Student: The target is virulence-associated protein D from Helicobacter bilis, and the binder is an antibody Fv. Residues are numbered straight along each chain shown.
Target: MSLSRKAINFDLSTNELKKHFNNTAEAYSQIKDFMLENGFTHRQYSGYASKEVMDDFSIELLTKRLSRKFTWLSTCVQNFDVTDIGEQHDLTHLFTDRTLQKDKNLIKQELKQ
Starting Fv, heavy chain (HC) and light chain (LC): VH: QVQLQQSGAELARPGASVKLSCKASGYTSTDSTSNWVKQRTGQGLEWIGEISMSSGYTYYNEKFKGKATLTADKSSSTAYMQLSSLTSEDSAVYFCTRTDFSSWTSPDEFSYWGQGTLVTVSA VL: QAVVTQESALTTSPGETVTLTCRSSTGANIKGYDVNWVQEKPDHLFTGLIGGDSNRTPGVPARFSGSLIGDKAALTITGAQTEDEAIYFCALWGAFSSVFGGGTKLTVL

A model of the two together, with the target as the first chain:
């Protein structure tokens, strides 16, 4: 791990969660609130991405804080990983108006001729 | 047993820069962060920023970006803060604090404090 | 970035139990931070009391305890002593930033 933005993904055991929660969605809600407050954005499922660059010590410290804040996590976590990631690029606009996108490209090509 | 020794008082003119130091002793681990805190007379505490002693990576309070620059010398366990373009608003006592990531149960955030460094900016 | 609110002043007596509170006034989730309690005595003498919400710094008397209660953090002094007269700051320590409360002046009469 080095200086980069970080992505976190984890899996929790539903059977272990039920020992601590009547509604297991509450566990995911508590983790989400923690992650959002600590400068992460929620991805899909249990994925999170940091807004800022983090070093190795900062991500280890965040993990220590998470486990201390939610003592039930130690028995419920099945997998918890961190991945170094680069910049995020939003390409949604390439799908929301395919006709307009195509027309813009054709116009560019015609102007070059 | 952890002790933080800060550099001596600074008297500076507006527009100048000063560099404060904070040397730690009594640690059993090299992994830690140093934080800097500002206290103006009769006022509360403002967090300035944090530096990783191991990587040198920094986080700043937005208010102090461009004003404060944090650096570290891992080999001497010394953290530094440079204040630039000084104005009378920068006159304050500045504290360093140190955290330690040596154990899972350690009370690692603002546990250890230096004695403070007075910075006076006057024409 | 959280704005942290503390009682401005509290008065207690030797032997009494007193509780100081700390909360975000901007709705930030306090559970996302590590709560620290710091004591300031005359001549800018700062001592860390509690870190990680409830962990006492080595050498801090056992009468000091930290906890989270709902959306607040609490510092409880069980059996206050005259030397506990001081200003007490809470600090929220997060991944990218930290913020101090305004401090509570505790008077022990």
């Amino acid at each position: 791990m080095s200086l980069s933005r970080k992505a976190i993904n984890f899996d929790l055991s539903t059977n272990e969660l039920k020992k601590h929660f009547n509604n297991t969605a509450e566990a995911y809600s508590q983790i989400k609130d923690f992650m959002l407050e600590n400068g992460f954005t929620h991805r899909q499922y249990s994925g999170y991405a940091s807004k800022e660059v983090m070093d190795d010590f900062s991500i280890e410290l965040l993990t220590k804080r998470l486990s201390r804040k939610f003592t039930w996590l130690s028995t419920c976590v099945q997998n918890f990983d961190v991945t170094d990631i680069g910049e995020q690029h939003d390409l949604t606009h390439l799908f929301t108006d395919r006709t307009l996108q195509k027309d813009k490209n054709l116009i560019k090509q015609e102007l070059k001729q | 047993q952890v002790q933080l020794q800060q550099s001596g008082a600074e008297l500076a003119r507006p527009g100048a820069s000063v560099k404060l130091s904070c040397k730690a002793s009594g640690y059993t681990s090299t992994d830690s962060t140093s934080n800097w805190v500002k206290q103006r007379t009769g006022q509360g505490l403002e967090w300035i920023g944090e530096i990783s002693m191991s990587s040198g990576y920094t986080y700043y309070n937005e208010k102090f970006k461009g004003k404060a620059t944090l650096t570290a010398d891992k080999s001497s366990s010394t953290a530094y803060m440079q204040l630039s373009s000084l104005t009378s608003e920068d006159s304050a006592v500045y504290f360093c604090t140190r955290t330690d990531f040596s154990s899972w149960t350690s009370p690692d955030e603002f546990s250890y404090w230096g004695q403070g460094t007075l910075v006076t900016v006057s024409a | 970035q959280a704005v942290v609110t503390q009682e401005s002043a509290l008065t207690t007596s030797p032997g009494e139990t007193v509780t100081l509170t700390c909360r975000s006034s901007t709705g930030a989730n306090i559970k996302g931070y590590d709560v620290n309690w710091v004591q300031e005595k005359p001549d800018h003498l700062f001592t860390g009391l509690i870190g990680g919400d409830s962990n006492r710094t080595p050498g801090v008397p056992a009468r000091f305890s930290g906890s989270l209660i709902g959306d607040k953090a609490a510092l409880t002094i069980t059996g206050a002593q005259t030397e506990d007269e001081a200003i007490y700051f809470c600090a929220l320590w997060g991944a990218f930033s930290s913020v101090f409360g305004g401090g509570t002046k505790l008077t022990v009469l």

Tutor: Every structure, contact and ranking we discuss comes from computer prediction, not from a laboratory test.

Student: Take the starting Fv as the baseline. What does a mutant with HC Y57→F in CDR-H2, plus LC I30→S and G32→D in CDR-L1, do?

Tutor: It ranks lower, so the baseline stays. The model can't place any of these residues reliably against the target, before or after the mutations. With no trustworthy contacts to compare, the drop goes unexplained.

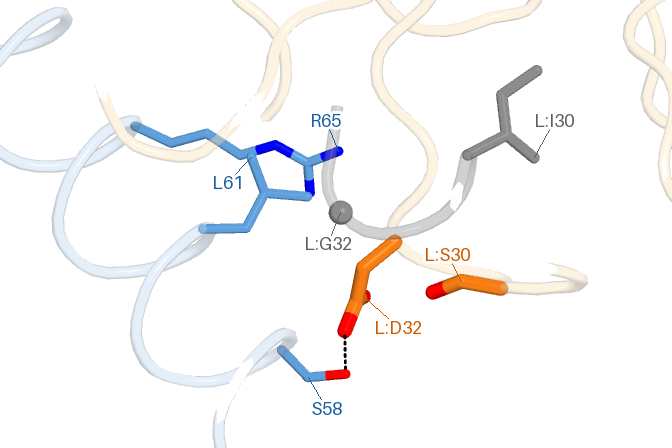
Close-up of LC I30→S and G32→D, with the old side chains in gray, the new ones in orange and the target's S58, L61 and R65 in blue. Only one of the repeated predictions is pictured each time, with dashes for its possible hydrogen bonds; a bond that most other predictions lack is treated as absent in the text.

Student: Next mutant, on the same baseline: HC S52→F in CDR-H2, HC F101→W in CDR-H3 and LC G32→A in CDR-L1. How does it fare?

Tutor: This one ranks higher and becomes the new baseline. None of the three positions had a reliable placement before; now all three do. In the predicted pose, HC F52 lies against the target's F57, S58 and L61, and HC W101 against F57, E60 and L61. LC A32 sits against the target's F34 and E37, while its backbone hydrogen-bonds to N38. A likely reason is that the larger HC side chains cover a greasy patch around F57 and L61, but the mutations came together, so none can claim the gain.

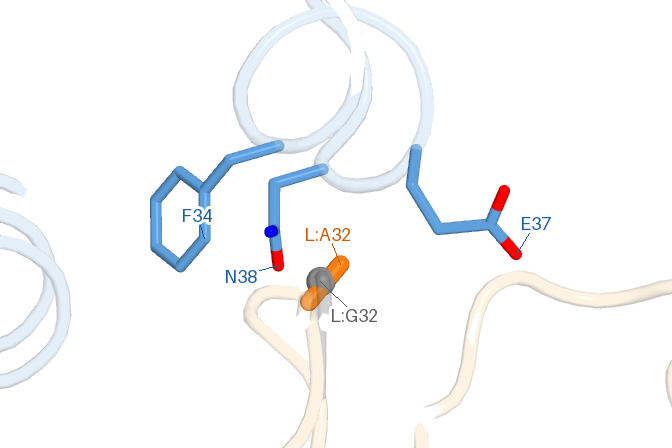
Close-up of LC G32→A, with the target's F34, E37 and N38.

Student: Now a single mutation in CDR-H3: HC D108→N. It removes a negative charge and hardly changes the size. What happens?

Tutor: The mutant ranks far lower, and the baseline is kept. D108 has no lasting contact with the target in the baseline's predicted pose, and with N108 the model no longer finds a placement it trusts. Because the mutation is alone, the loss belongs to it, but the contacts don't say why.

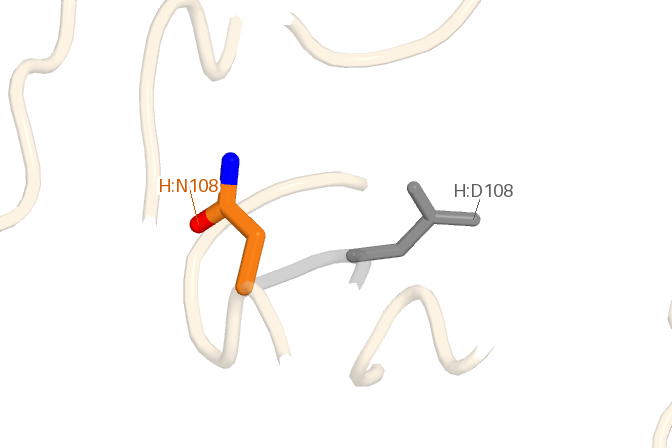
Close-up of HC D108→N, the mutant laid onto the earlier design's pose, with no target residue close enough to be drawn.

Student: What about HC E109→L in CDR-H3, LC A32→S in CDR-L1 and LC F96→I in CDR-L3, all at once?

Tutor: The ranking is about level with the baseline, so nothing is carried forward. HC E109 had only a passing contact with the target's R68, and L109 has none that lasts. LC S32 keeps everything A32 had: the target's F34 and E37, and the backbone hydrogen bond to N38. LC F96 touched N38, G39, E52 and M54, whereas I96 reaches only G39, probably because it is smaller. Elsewhere, HC Y59 gains a hydrogen bond to the backbone of the target's D55, and LC N29 loses its contact with E37. Gains and losses may offset each other.

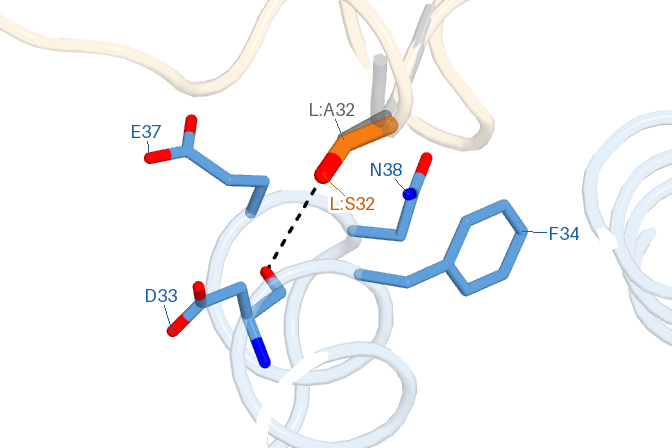
Close-up of LC A32→S, with the target's D33, F34, E37 and N38.

Student: Try HC S54→A in CDR-H2, LC Y33→P in CDR-L1 and LC G94→E in CDR-L3.

Tutor: Binding is predicted to diminish sharply, and the baseline stands. There, HC S54 touches the target's F57, and LC G94 only grazes N38 and R65. LC Y33 does more: its side chain rests on the target's E37 and hydrogen-bonds to it, and its backbone hydrogen-bonds to K69. In the mutant, none of the three is placed reliably. Proline can't offer tyrosine's hydroxyl to E37, which may contribute, though the mutations can't be separated.

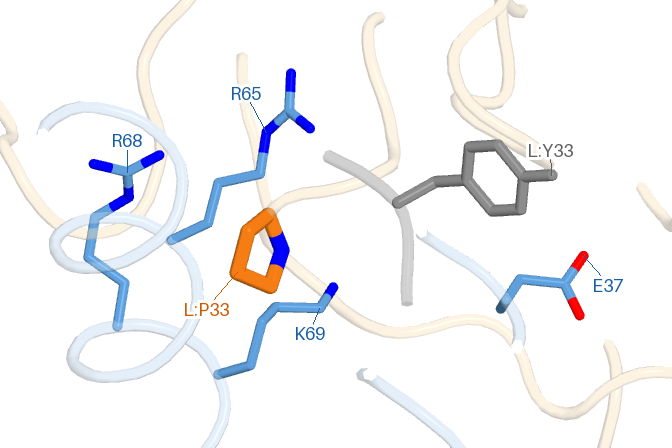
Close-up of LC Y33→P, the mutant laid onto the earlier design's pose, with the target's E37, R65, R68 and K69.

Student: And HC W104→M and T105→S in CDR-H3, with LC Y33→L?

Tutor: It ranks lower, and the baseline doesn't change. HC W104 lay against the target's K64 and S67; M104 holds no lasting contact. HC T105 had none, and S105 only brushes K64. LC L33 keeps the backbone hydrogen bond to K69 but loses the tyrosine's hold on E37, as expected of a side chain with no polar group. There are gains too, including a salt bridge between HC D108 and the target's R68, yet they don't rescue the ranking.

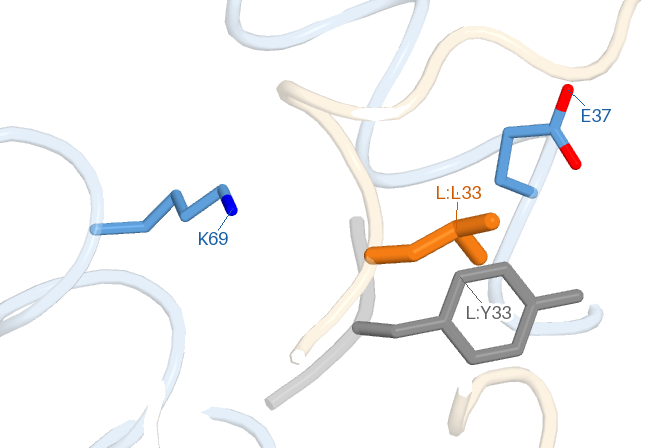
Close-up of LC Y33→L, with the target's E37 and K69.

Student: Next, a mutant confined to HC: F52→I in CDR-H2, with T105→Q and P107→W in CDR-H3.

Tutor: It ranks far higher and is the new baseline. HC I52 gives up F52's contacts with the target's S58 and L61, keeps F57 and adds D55. HC Q105, like T105, has no lasting contact. HC P107 touched R68, while W107 lies against L61 and K64. The broad, greasy tryptophan plausibly suits L61, but this mutant doesn't isolate it. HC Y59 also gains a hydrogen bond to the backbone of the target's D55, and the backbone of LC A32 gains one to R65.

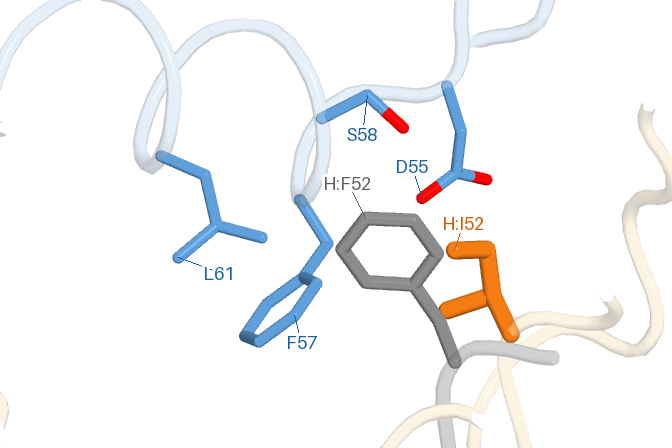
Close-up of HC F52→I, with the target's D55, F57, S58 and L61.

Student: On that new baseline, a lone mutation in CDR-H3: HC T99→I.

Tutor: The mutant ranks higher and takes over as the baseline. Neither T99 nor I99 has a lasting contact with the target, and the one listed change is a loss, HC S55 letting go of M1. The mutation earns the credit, but the contacts don't reveal how.

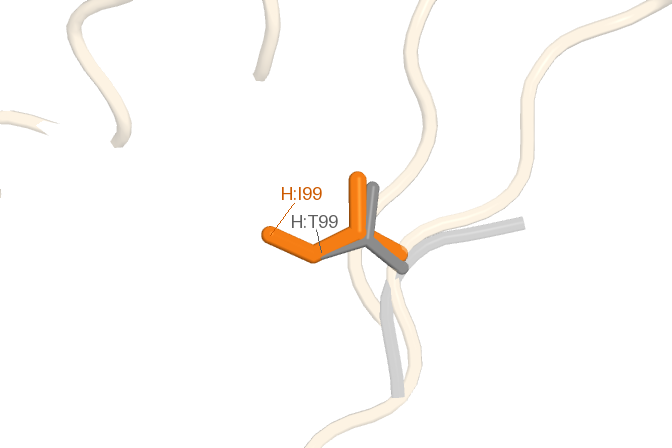
Close-up of HC T99→I, with no target residue close enough to be drawn.

Student: Suppose we swap aromatics: HC Y57→H, LC Y33→W and LC F96→W.

Tutor: That is predicted to diminish binding strongly, so the baseline remains. HC Y57 touches the target's L3, V53 and D55, and its side chain hydrogen-bonds to the backbone of V53. H57 keeps L3 and D55 but loses V53 altogether. LC W33 retains all of Y33's contacts. LC W96 still meets G39 and M54 and picks up S50, but drops N38 and E52, perhaps because the bulkier ring fits differently. Which change costs most is unclear.

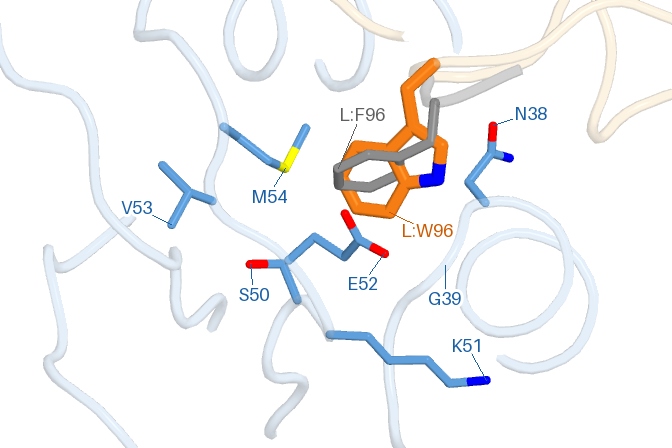
Close-up of LC F96→W, with the target's N38, G39, S50, K51, E52, V53 and M54.

Student: What if LC loses two acids, with D34→A in CDR-L1 and D53→I in CDR-L2, alongside F96→L in CDR-L3?

Tutor: The mutant ranks far lower, and the baseline holds. In its predicted pose, LC D34 forms salt bridges with the target's R65 and R68, and LC D53 with R68 and K69. Alanine and isoleucine carry no charge to answer those basic residues, a plausible cause. F96 changes too, however, and none of the three new residues is placed with confidence.

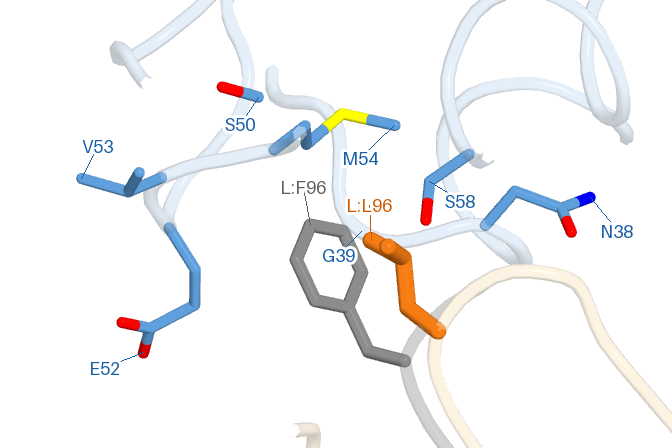
Close-up of LC F96→L, with the target's N38, G39, S50, E52, V53, M54 and S58.

Student: Then a milder change at that acid, LC D34→N, together with HC Y57→I and LC G94→D?

Tutor: This also ranks far lower, leaving the baseline in place. Asparagine is close to aspartate in size but uncharged, so it can't form the salt bridges to R65 and R68. Isoleucine can't make the hydrogen bond that HC Y57 makes to V53's backbone. Either loss could matter, and the model places none of the new residues reliably.

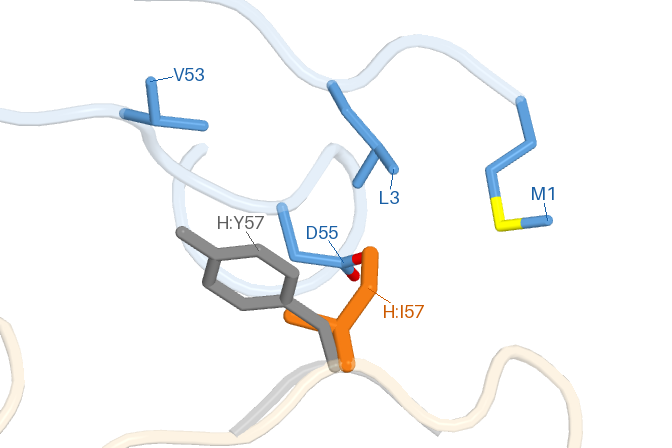
Close-up of HC Y57→I, the mutant laid onto the earlier design's pose, with the target's M1, L3, V53 and D55.

Student: Keep the charge, then: LC D34→E, with Y33→R and G94→T.

Tutor: The predicted ranking again falls a long way, and the baseline is unchanged. Glutamate keeps the negative charge but is longer, so charge alone may not be enough at LC 34. The test isn't clean, because R33 also replaces the tyrosine that holds E37. No new residue has a trusted placement.

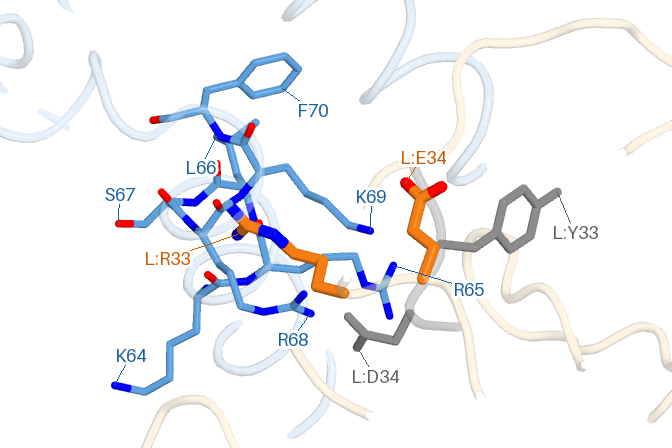
Close-up of LC Y33→R and D34→E, the mutant laid onto the earlier design's pose, with the target's K64, R65, L66, S67, R68, K69 and F70.

Student: How about HC Y57→D, HC W107→V and LC A32→S?

Tutor: It ranks lower, and the baseline stays. HC D57 still touches the target's L3 and D55 but loses V53, and it puts a negative charge near D55's own, which should repel. HC W107 covers F57, L61 and K64; the smaller V107 reaches only K64. LC S32 keeps every contact of A32, so the listed losses lie on HC.

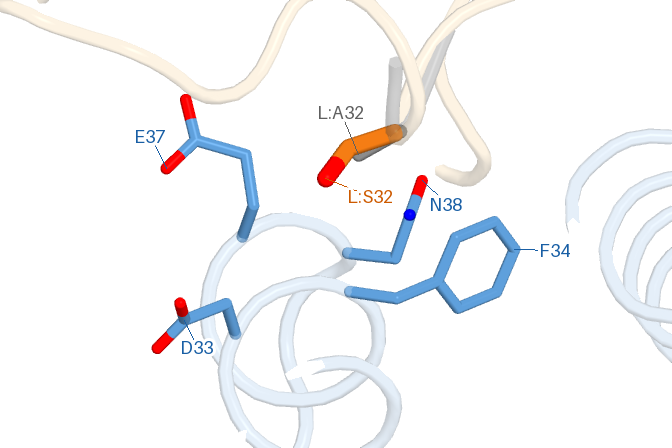
Close-up of LC A32→S, with the target's D33, F34, E37 and N38.

Student: And HC W101→F with LC A32→S and Y33→L?

Tutor: This mutant ranks lower too, and isn't carried forward. HC F101 still lies against the target's F57 and L61. LC S32 gains a side-chain hydrogen bond to F34's backbone, but its own backbone loses the one to R65. LC L33 stays against E37 without the hydrogen bond, since leucine has no polar group. HC E109 gains salt bridges with R65 and R68, while LC K31 leaves K69 and F70, and LC G52 loses its backbone hydrogen bond to R68.

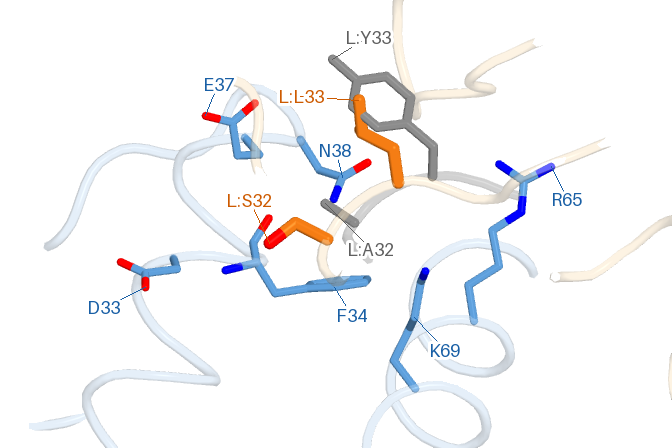
Close-up of LC A32→S and Y33→L, with the target's D33, F34, E37, N38, R65 and K69.

Student: Now three on LC: A28→G and A32→I in CDR-L1, and D53→S in CDR-L2.

Tutor: Binding is predicted to diminish greatly, so the baseline is retained. A28 barely meets E37, so little is at stake there. Serine has no charge with which to replace D53's salt bridges to R68 and K69, and isoleucine is bulkier than the alanine beside F34 and E37. Either could be to blame; the model places none of the three reliably.

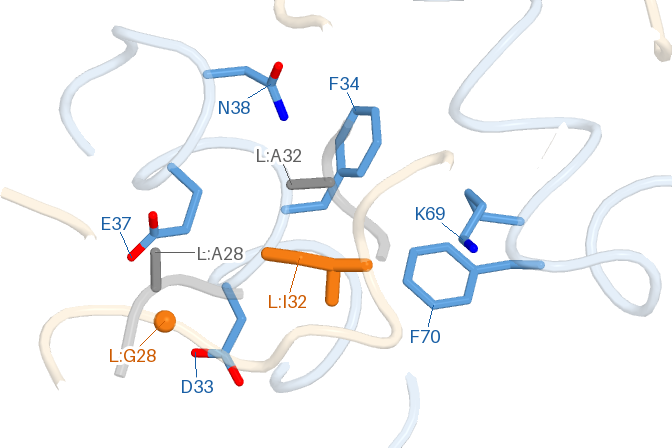
Close-up of LC A28→G and A32→I, with the target's D33, F34, E37, N38, K69 and F70.

Student: What does LC A32→R do on its own?

Tutor: It ranks far lower, and the baseline survives. R32 gains a salt bridge with the target's D33 and still touches E37, but loses F34 and the backbone hydrogen bonds to N38 and R65. Nearby, LC G52 loses its backbone hydrogen bond to R68, and LC A95 its contact with N38. The long side chain probably disturbs a close fit, and one new salt bridge doesn't compensate.

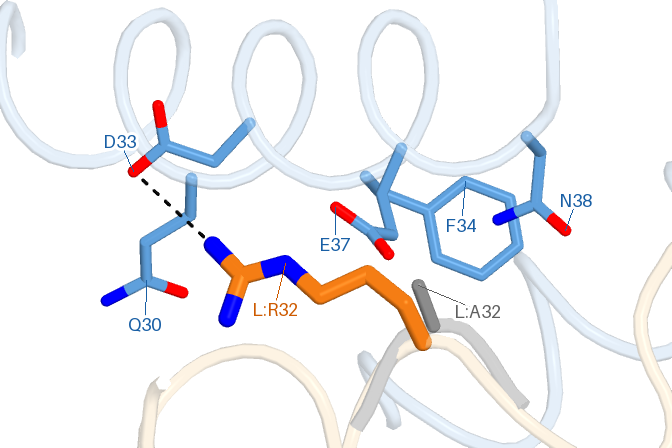
Close-up of LC A32→R, with the target's Q30, D33, F34, E37 and N38.

Student: So which design is best overall?

Tutor: The baseline that took HC T99→I, predicted to rank far higher than the start. It carries HC S52→I, T99→I, F101→W, T105→Q and P107→W, and LC G32→A.
Best design, HC and LC: VH: QVQLQQSGAELARPGASVKLSCKASGYTSTDSTSNWVKQRTGQGLEWIGEIIMSSGYTYYNEKFKGKATLTADKSSSTAYMQLSSLTSEDSAVYFCTRIDWSSWQSWDEFSYWGQGTLVTVSA VL: QAVVTQESALTTSPGETVTLTCRSSTGANIKAYDVNWVQEKPDHLFTGLIGGDSNRTPGVPARFSGSLIGDKAALTITGAQTEDEAIYFCALWGAFSSVFGGGTKLTVL

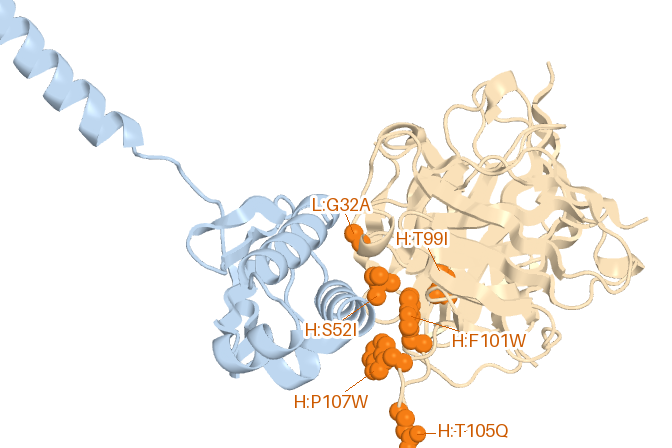
The whole final complex, target in pale blue and binder in pale orange, with the side chains that differ from the start as orange spheres.

Student: What does this target want from a binder?

Tutor: The predictions favor two kinds of surface. HC should bring greasy and aromatic side chains to the target's F57 and L61: W101, W107 and I52 do this in the best design. HC Y57 reaches L3, V53 and D55, and every mutant that replaced it ranked lower, always with other mutations present.

LC should bring negative charge to R65, R68 and K69. D34 and D53 supply it, and every mutant that altered either ranked far lower, again in company. Keep Y33 beside E37: no mutant replacing it ranked higher, though none tested it alone. At LC 32, stay small. Alanine serves well, serine keeps most contacts but never came with a gain, and arginine alone is strongly disfavored. F96 is less settled, since isoleucine came with no real change, while leucine and tryptophan came in mutants that fell far.

Avoid uncharged replacements for those LC acids, a negative charge near the target's D55, and bulk at LC 32. Respect positions that don't touch the target, too: HC D108→N alone is predicted to hurt badly and HC T99→I alone to help, and the contacts explain neither.